Our target was a peptidase M23 domain-containing protein from Pseudomonadota, with this sequence: MPAAVSAKGWRWPAQGQLIGRFVAGDPKRQGIDIAGNAGQPVLAAADGVVVYSGAGLVGYGELIIVKHSDEWLSAYAHNRRRLVGEGAQVKAGQQIAELGRTGTSRDMLHFEVRRNGKPVDPLQVLPPP

The binder was a nanobody, and it started as: QVQLAETGGGLVQPGGARTLSCAASESLDNMLFMGWYRQAPGKPRELVAEILRTGKTKYGDSLKGRFTISRDNAANTVNLQMNNLAPEDTALYYCNANGIFRRFGGPYWGQGTQVTVSS

This is the structural model for those sequences.
């Protein structure tokens, strides 16, 4: 199936079963978790610029953060390998990392979205599953 | 919480120069990007300049290369050098910061520093 794109131009960053959901106000539940296989492509959900590529935040493992606009940021955690560095321009659907389990107990992507700095449920901007 | 304190505002003559400084209460290494915005009376707040962790910069369309944003990690400040100032640059200038997720999230805004360009 071709990757679906939402009305705002967002697409799913990985294929897989949704195993964790956003819970407002829960610091451990600030995004969604998508089960996958080690090495599976992790894709930019929207166009943007990489503003963080590193492993310096506890609990995220190998992490990429993309700035999409003045309003929107997204984060891609637990990667086994980051393929883009800070400052890189990325397009929606471009592979930016390989899925892994760094900083967590199973192979999965942890995906966060922020609107004006506030964490929001990524399902609000992603296309229907 | 991250607090931002702007300094360097004041009265300046047309054609003059001024440097604004924004001191952050947290290390700049904890920020994804920082910037300067301005708001003139009766106008919406607009981007003046932004600097990413990587040092990459972006400027508002109306500035015509007269302004330069820079980061001073030793002083823990983000600075705005403004040259060839004109009356249309009169505004309240705000520092803005957006931190790395969870602990430093954001956005954070300073209280603003007034720049007034008058003959």
């Amino acid at each position: 199936m071709p990757a679906a794109v939402s009305a705002k131009g967002w697409r799913w960053p990985a294929q897989g079963q949704l195993i964790g959901r956003f819970v407002a106000g829960d610091p451990k539940r600030q995004g969604i978790d998508i089960a996958g296989n080690a090495g599976q492509p992790v894709l930019a959900a929207a166009d943007g610029v990489v503003v963080y590529s590193g492993a310096g935040l506890v609990g995220y493992g190998e992490l990429i953060i993309v700035k999409h606009s003045d309003e929107w940021l997204s984060a891609y955690a637990h990667n086994r390998r980051r393929l883009v560095g800070e400052g890189a321009q990325v397009k929606a659907g471009q592979q930016i990392a390989e899925l892994g389990r760094t900083g967590t107990s199973r192979d999965m992507l942890h995906f966060e979205v922020r609107r004006n700095g506030k964490p929001v449920d990524p399902l609000q901007v992603l296309p229907p599953p | 919480q991250v607090q931002l304190a702007e300094t360097g505002g004041g009265l300046v003559q047309p054609g003059g120069a001024r440097t604004l400084s924004c001191a952050a209460s947290e290390s700049l290494d904890n920020m994804l990007f920082m910037g300067w915005y301005r708001q003139a009376p009766g106008k919406p707040r607009e981007l003046v300049a932004e600097i990413l962790r990587t040092g990459k910069t972006k400027y508002g369309d109306s500035l015509k290369g007269r302004f330069t944003i820079s980061r001073d990690n030793a002083a823990n400040t983000v600075n705005l050098q403004m040259n060839n100032l004109a009356p249309e640059d009169t505004a309240l200038y705000y520092c803005n910061a957006n931190g790395i997720f969870r602990r430093f999230g954001g956005p954070y805004w300073g209280q603003g520093t007034q720049v007034t360009v008058s003959s």

Residues are numbered sequentially along each chain, not by an antibody scheme. Every structure and outcome here came from computer prediction, and nothing was measured at the bench.

The site was a patch of strands bordered by loops. In the starting model, the binder's Leu32, Phe33 and Leu52 covered target side chains including Val51, Ile65 and Leu73. In CDR2, its Glu50, Arg53 and Lys58 formed salt bridges with the target's Lys67, Glu86 and Asp70, respectively. From CDR3, Ile100 met the target's Tyr52 and Leu57, while Phe101 sat in a hollow lined by Tyr60, Ile65, Leu73, Ala75, Glu112 and Arg114.

## Variant 1: position 102

With glycine in place of the binder's Arg102, the predicted interaction kept about the strength of the running best, at that point the starting design. The arginine had rested against the target's Tyr60 and hydrogen-bonded to it, whereas glycine only grazed the area. Those side-chain contacts apparently contributed little. We kept the starting design.

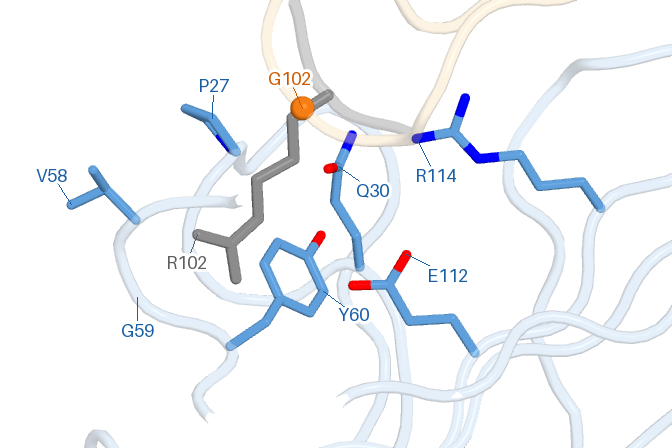
Glycine in place of Arg102 near the target's Tyr60 and Arg114, with the old side chain gray, the new residue orange and target residues blue. Dashes in these pictures mark polar contacts in a single prediction; the text counts only contacts that most of the models share.

## Variant 2: positions 33, 101 and 105

Next came leucine in place of Phe33, tyrosine in place of Phe101 and serine in place of Gly105. Predicted affinity was far lower. Phe33 had lain against the target's Lys67 and Leu73, Phe101 had filled the hollow, and Gly105 had skimmed the target's Arg114. The model could not place this variant reliably, so we had no new contacts to read and no single substitution to blame.

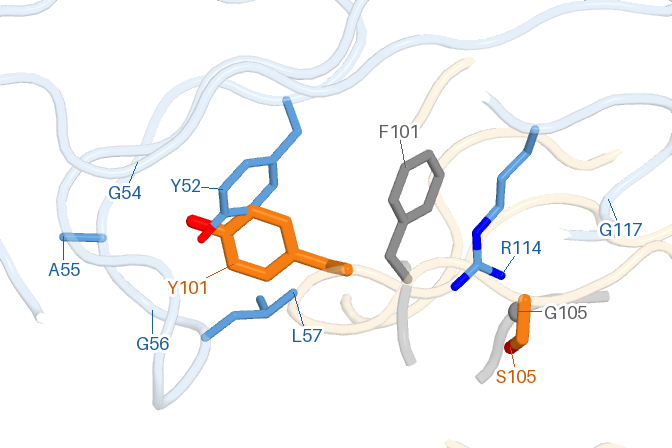
Tyrosine in place of Phe101 and serine in place of Gly105, laid onto the earlier pose, with target residues including Tyr52, Leu57 and Arg114.

## Variant 3: positions 33, 52 and 101

After we put leucine in place of Phe33, isoleucine in place of Leu52 and serine in place of Phe101, the computed affinity was far lower. Again no trustworthy arrangement emerged. Two aromatic rings had gone, and the side chain over the target's Val49 and Val51 had changed shape. Losing so much hydrophobic fit at once was a plausible cause.

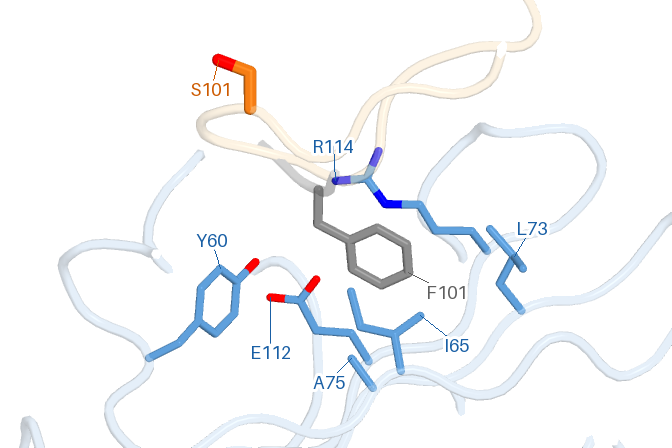
Serine in place of Phe101, laid onto the earlier pose beside the target's Tyr60, Ile65, Leu73 and Arg114.

## Variant 4: positions 33, 101 and 107

According to the model, leucine in place of Phe33, tryptophan in place of Phe101 and tyrosine in place of Pro107 together decreased binding. Tryptophan filled the hollow and added hydrogen bonds to the target's Tyr60 and Glu112, while tyrosine bonded to the backbone of its Asp70. But the binder shifted: Leu33 met the target's Val51 instead of Lys67 and Leu73, and the binder's Lys58 lost its salt bridge. The new bonds seemed not to repay the disruption.

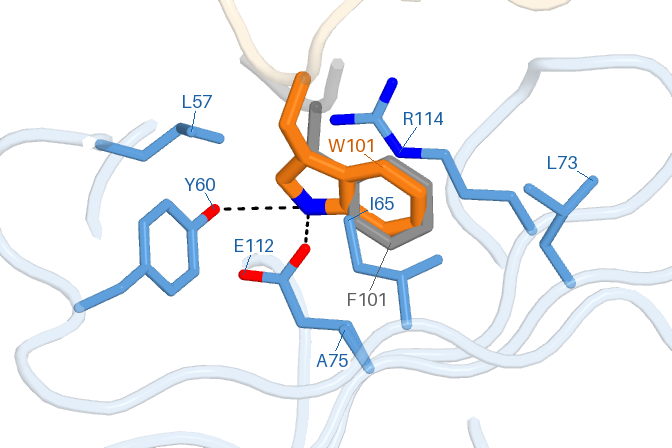
Tryptophan in place of Phe101 among the target's Tyr60, Ile65, Leu73 and Glu112.

## Variant 5: position 102

Here's what lysine in place of Arg102 did in the prediction: it left affinity essentially unchanged. Lysine kept the positive charge and still leaned on the target's Tyr60, but made no hydrogen bond to it. As with glycine, that bond looked dispensable. Arginine stayed.

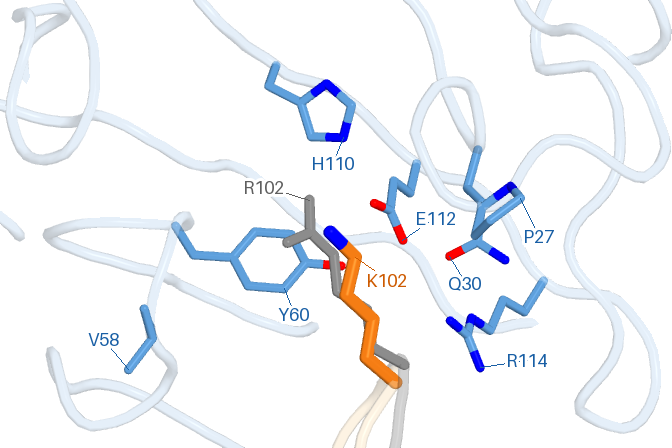
Lysine in place of Arg102 near the target's Tyr60, Glu112 and Arg114.

## Variant 6: position 101

With alanine in place of Phe101, the modelled interaction lost strength against the running best. A methyl group could not span the hollow, and it just brushed the target's Leu57. The binder's Arg102 also stopped resting on the target's Tyr60. This single substitution suggested that leaving the hollow empty was costly.

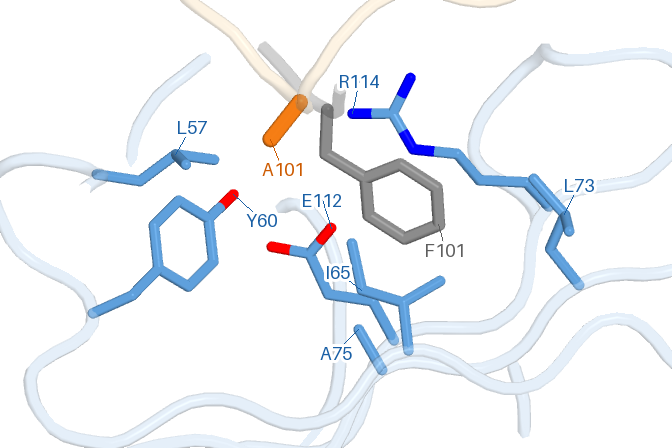
Alanine in place of Phe101 at the hollow formed by the target's Tyr60, Ile65, Leu73 and Ala75.

## Variant 7: positions 54, 100 and 104

We then had asparagine in place of Thr54, phenylalanine in place of Ile100 and glycine in place of Phe104. Predicted affinity was higher, and this became the running best.

Threonine had simply touched the target's Glu86 and Gly87, but asparagine hydrogen-bonded to the Glu86 backbone. Phe100 brought a broader surface to the target's Tyr52 and Leu57, and position 104 made no lasting contact either way. The binder's Lys56 gained a bond to the backbone of the target's Gly87, although Lys58 lost its salt bridge. The credit belonged to the combination.

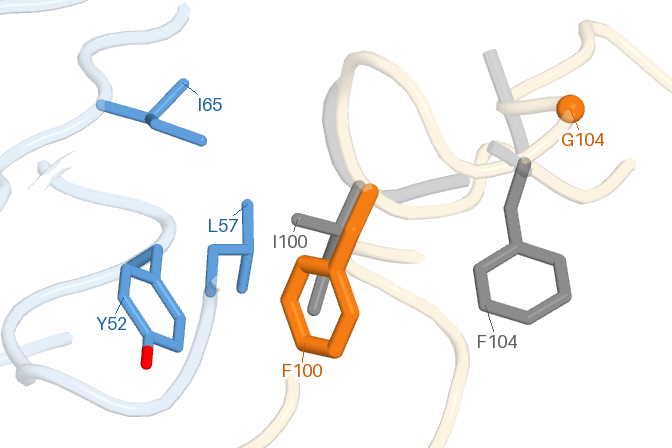
Phenylalanine in place of Ile100 and glycine in place of Phe104, with the target's Tyr52, Leu57 and Ile65.

## Variant 8: position 54

After phenylalanine went in place of the new Asn54, the expected affinity was far lower. The ring lay against the target's Glu86 and Gly87 but could not make the backbone hydrogen bond, and the binder's Leu32, Phe33 and Glu50 all lost contacts. This polar edge probably suited a small polar residue better than a bulky hydrophobic one.

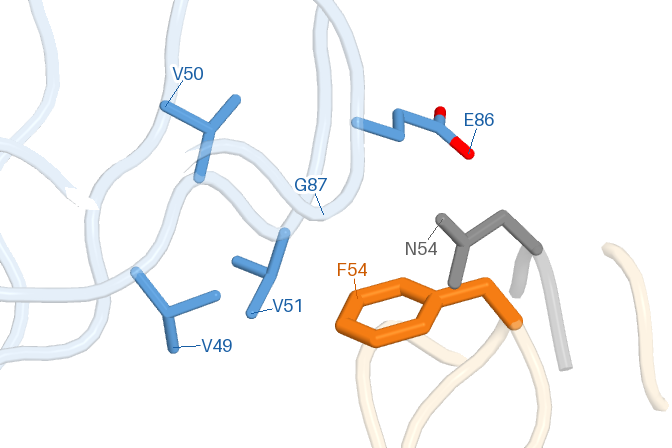
Phenylalanine in place of Asn54 beside the target's Glu86 and Gly87.

## Variant 9: position 107

According to the model, glycine in place of Pro107 decreased binding. Proline had sat against the target's Asn116, while glycine made only glancing contact with Asn116 and Gly117. Farther away, the binder's Arg53 fitted less closely to the target's Glu86. Proline restricts the backbone, so it may have steadied CDR3 as well as supplying surface.

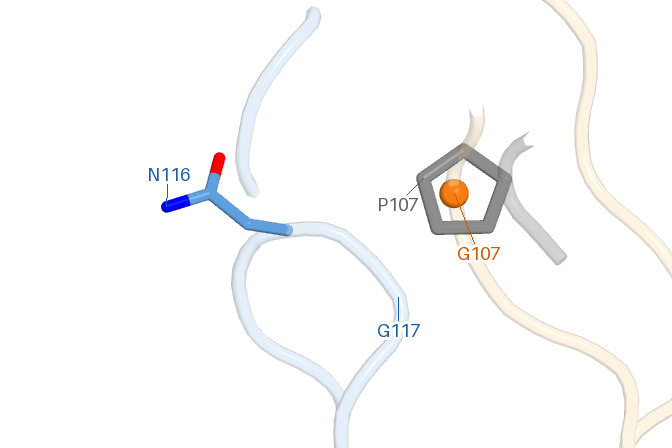
Glycine in place of Pro107 beside the target's Asn116 and Gly117.

## Variant 10: position 103

Here's what glycine in place of Arg103 did: it raised the predicted affinity, giving us a new running best. The arginine had held no stable contact, and glycine only brushed the target's Gln30, Arg114 and Pro119. The telling change was next door. The binder's Phe100 left the target's Tyr52 for Tyr60 and Ile65, while Phe101 withdrew from Ile65 and Leu73. Glycine's flexibility, or the removal of a positive charge near the target's Arg114, may have let the loop settle with a different ring in the hollow.

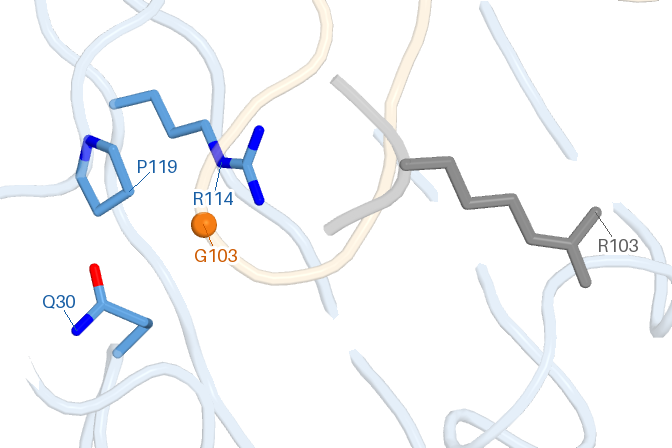
Glycine in place of Arg103 near the target's Gln30, Arg114 and Pro119, with the old binder laid onto the new pose.

## Variant 11: position 101

With glutamate in place of Phe101, the computed interaction kept roughly the strength of the running best. Both residues hydrogen-bonded to the target's Arg114 through their own backbone, which needs no particular side chain. Removing this ring had been costly earlier, but Phe100 had apparently taken over its job. Phe101 stayed.

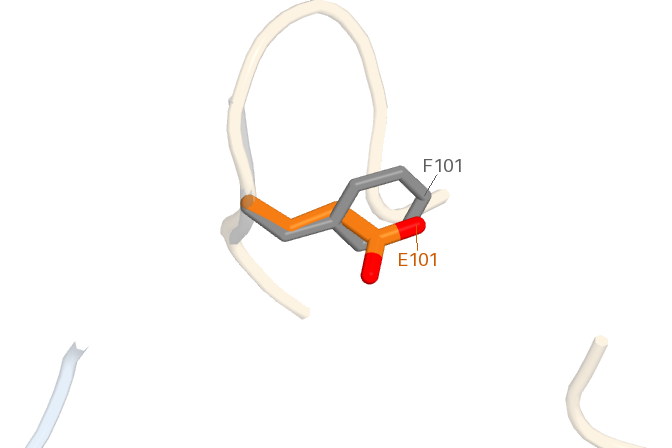
Glutamate in place of Phe101, with no target residue near enough to be drawn.

## Variant 12: position 98

For methionine in place of Asn98, predicted affinity was higher, and the substitution joined the running best. Asparagine had made no persistent contact, whereas the longer, flexible methionine reached the target's Gly117. Glycine leaves its backbone exposed, offering a surface that a nonpolar side chain can cover. The binder's Lys58 also no longer sat near the target's like-charged Lys67, which may have helped.

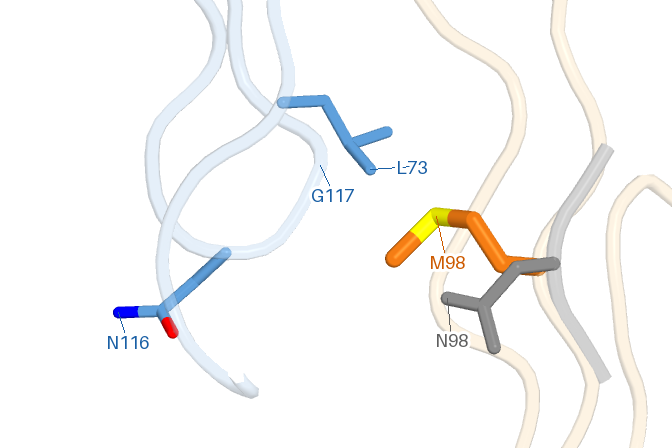
Methionine in place of Asn98 near the target's Leu73, Asn116 and Gly117.

## Variant 13: positions 54, 101 and 103

After we put serine in place of Asn54, methionine in place of Phe101 and arginine in place of Gly103, the modelled affinity was lower. Serine touched the target's Glu86 without the backbone bond, methionine lay against its Ala75 and Arg114, and arginine found no steady partner. The binder's Phe100 retreated from the hollow to the target's Tyr52. Either that retreat or the lost bond could have contributed.

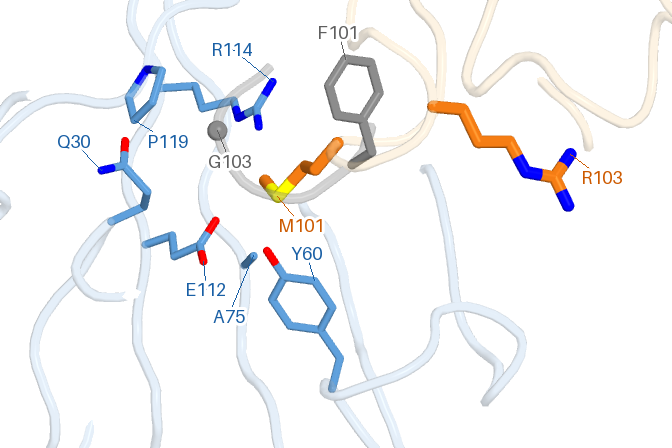
Methionine in place of Phe101 and arginine in place of Gly103, with target residues including Tyr60, Ala75 and Arg114.

## Variant 14: positions 53, 100 and 103

According to the model, lysine in place of Arg53, leucine in place of Phe100 and methionine in place of Gly103 greatly decreased binding. Lysine kept the charge but lost the salt bridge to the target's Glu86. Leucine met the target's Tyr52 and Leu57, leaving the hollow to Phe101, and methionine held no lasting contact. CDR3 also lost hydrogen bonds to the target's Gly59 and Arg114. With both CDR2 and CDR3 disturbed, the loss could not be apportioned.

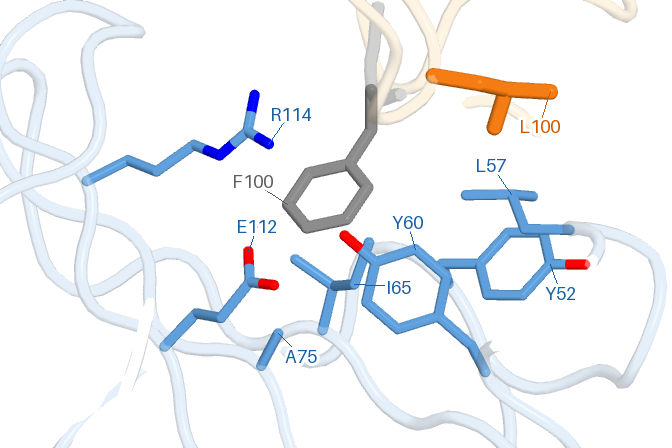
Leucine in place of Phe100 with the target's Tyr52, Leu57, Tyr60 and Ile65.

## Variant 15: position 100

Here's what isoleucine in place of Phe100 did on its own: it lowered the predicted affinity. Isoleucine sat by the target's Tyr52 and Leu57, and the binder's Phe101 returned to the hollow. Arg102 lost its bond to the backbone of the target's Gly59, and Gly104 lost its backbone bond to the target's Arg114. Filling the hollow from position 100 thus seemed to let the rest of the loop make those bonds.

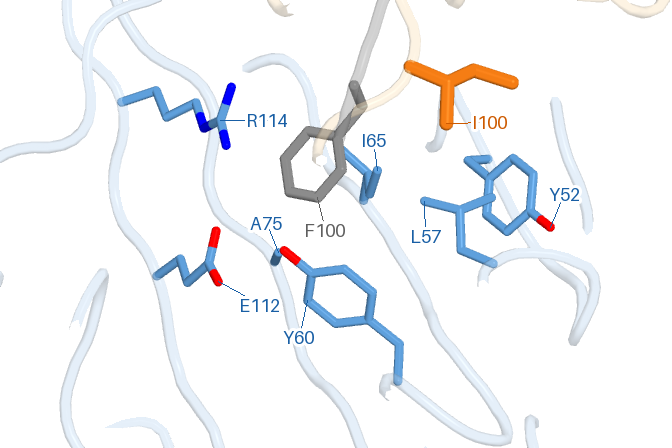
Isoleucine in place of Phe100 with the target's Tyr52, Leu57, Tyr60 and Ile65.

## Variant 16: position 103

With arginine in place of Gly103 as the only substitution, the computed interaction lost strength. Glycine's light touch on the target's Gln30, Arg114 and Pro119 disappeared, and arginine added no stable contact. The binder's Phe100 swung back to the target's Tyr52 as Phe101 re-entered the hollow. This supported the idea that position 103 acted through the shape of the loop.

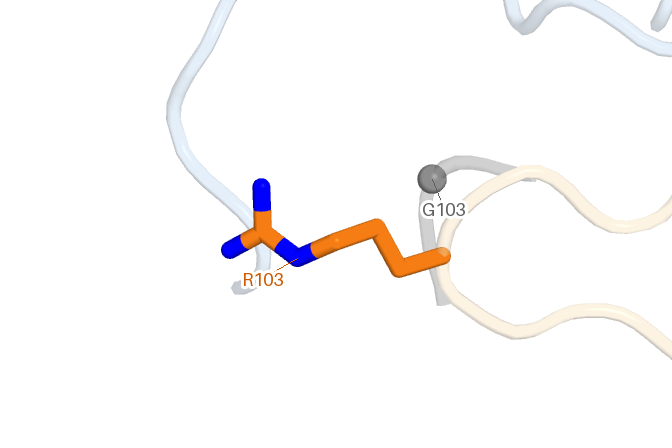
Arginine in place of Gly103, with the old binder laid onto the new pose and no target residue near enough to be drawn.

## Variant 17: position 53

For glutamate in place of Arg53, predicted affinity was far lower. Arginine had lain against the target's Tyr52 and formed a salt bridge with its Glu86. Glutamate put a negative charge beside that same carboxylate, probably turning attraction into repulsion. New contacts elsewhere, including a hydrogen bond from the binder's Tyr37 to the target's Asp70, did not compensate.

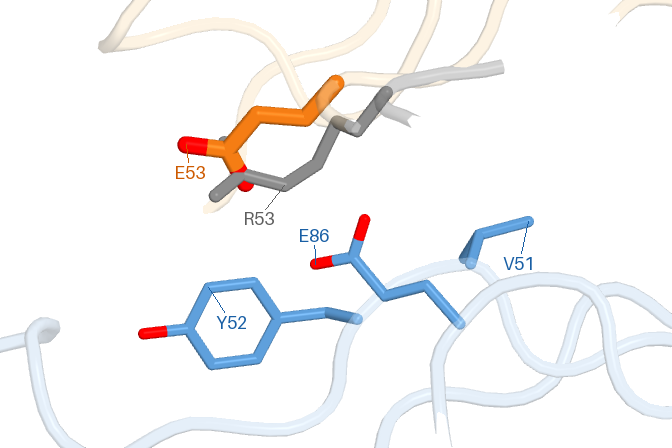
Glutamate in place of Arg53 near the target's Val51, Tyr52 and Glu86.

## The overall best design

The best design was variant 12, which carried Asn54, Met98, Phe100, Gly103 and Gly104. It was predicted to bind far better than the starting nanobody, with a confidently modelled interface. Its sequence was: QVQLAETGGGLVQPGGARTLSCAASESLDNMLFMGWYRQAPGKPRELVAEILRNGKTKYGDSLKGRFTISRDNAANTVNLQMNNLAPEDTALYYCNAMGFFRGGGGPYWGQGTQVTVSS

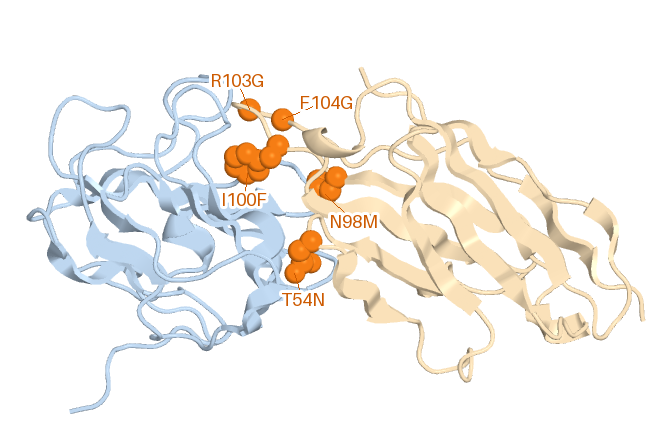
The final complex, with the target pale blue, the binder pale orange and the side chains that differ from the start shown as orange spheres.

So what did this target want? The predictions favored an aromatic ring in the hollow around its Tyr60, Ile65 and Ala75, best supplied by the binder's Phe100 with glycine at 103. In that arrangement, CDR3 hydrogen-bonded to the target's Gly59 and Arg114, and position 101 tolerated even glutamate. They also favored methionine at 98 against the target's Gly117 and, when it was tested, proline over glycine at 107.

At the target's Glu86, they favored arginine at binder position 53 for the salt bridge and asparagine at 54 for the backbone bond. The binder's Leu32, Phe33 and Leu52 covered the patch around the target's Val51, and Glu50 paired with its Lys67, though none of these was tested alone.

The predictions argued against an empty hollow, a negative charge at 53, a bulky ring at 54, isoleucine in place of the ring at 100, and arginine at 103.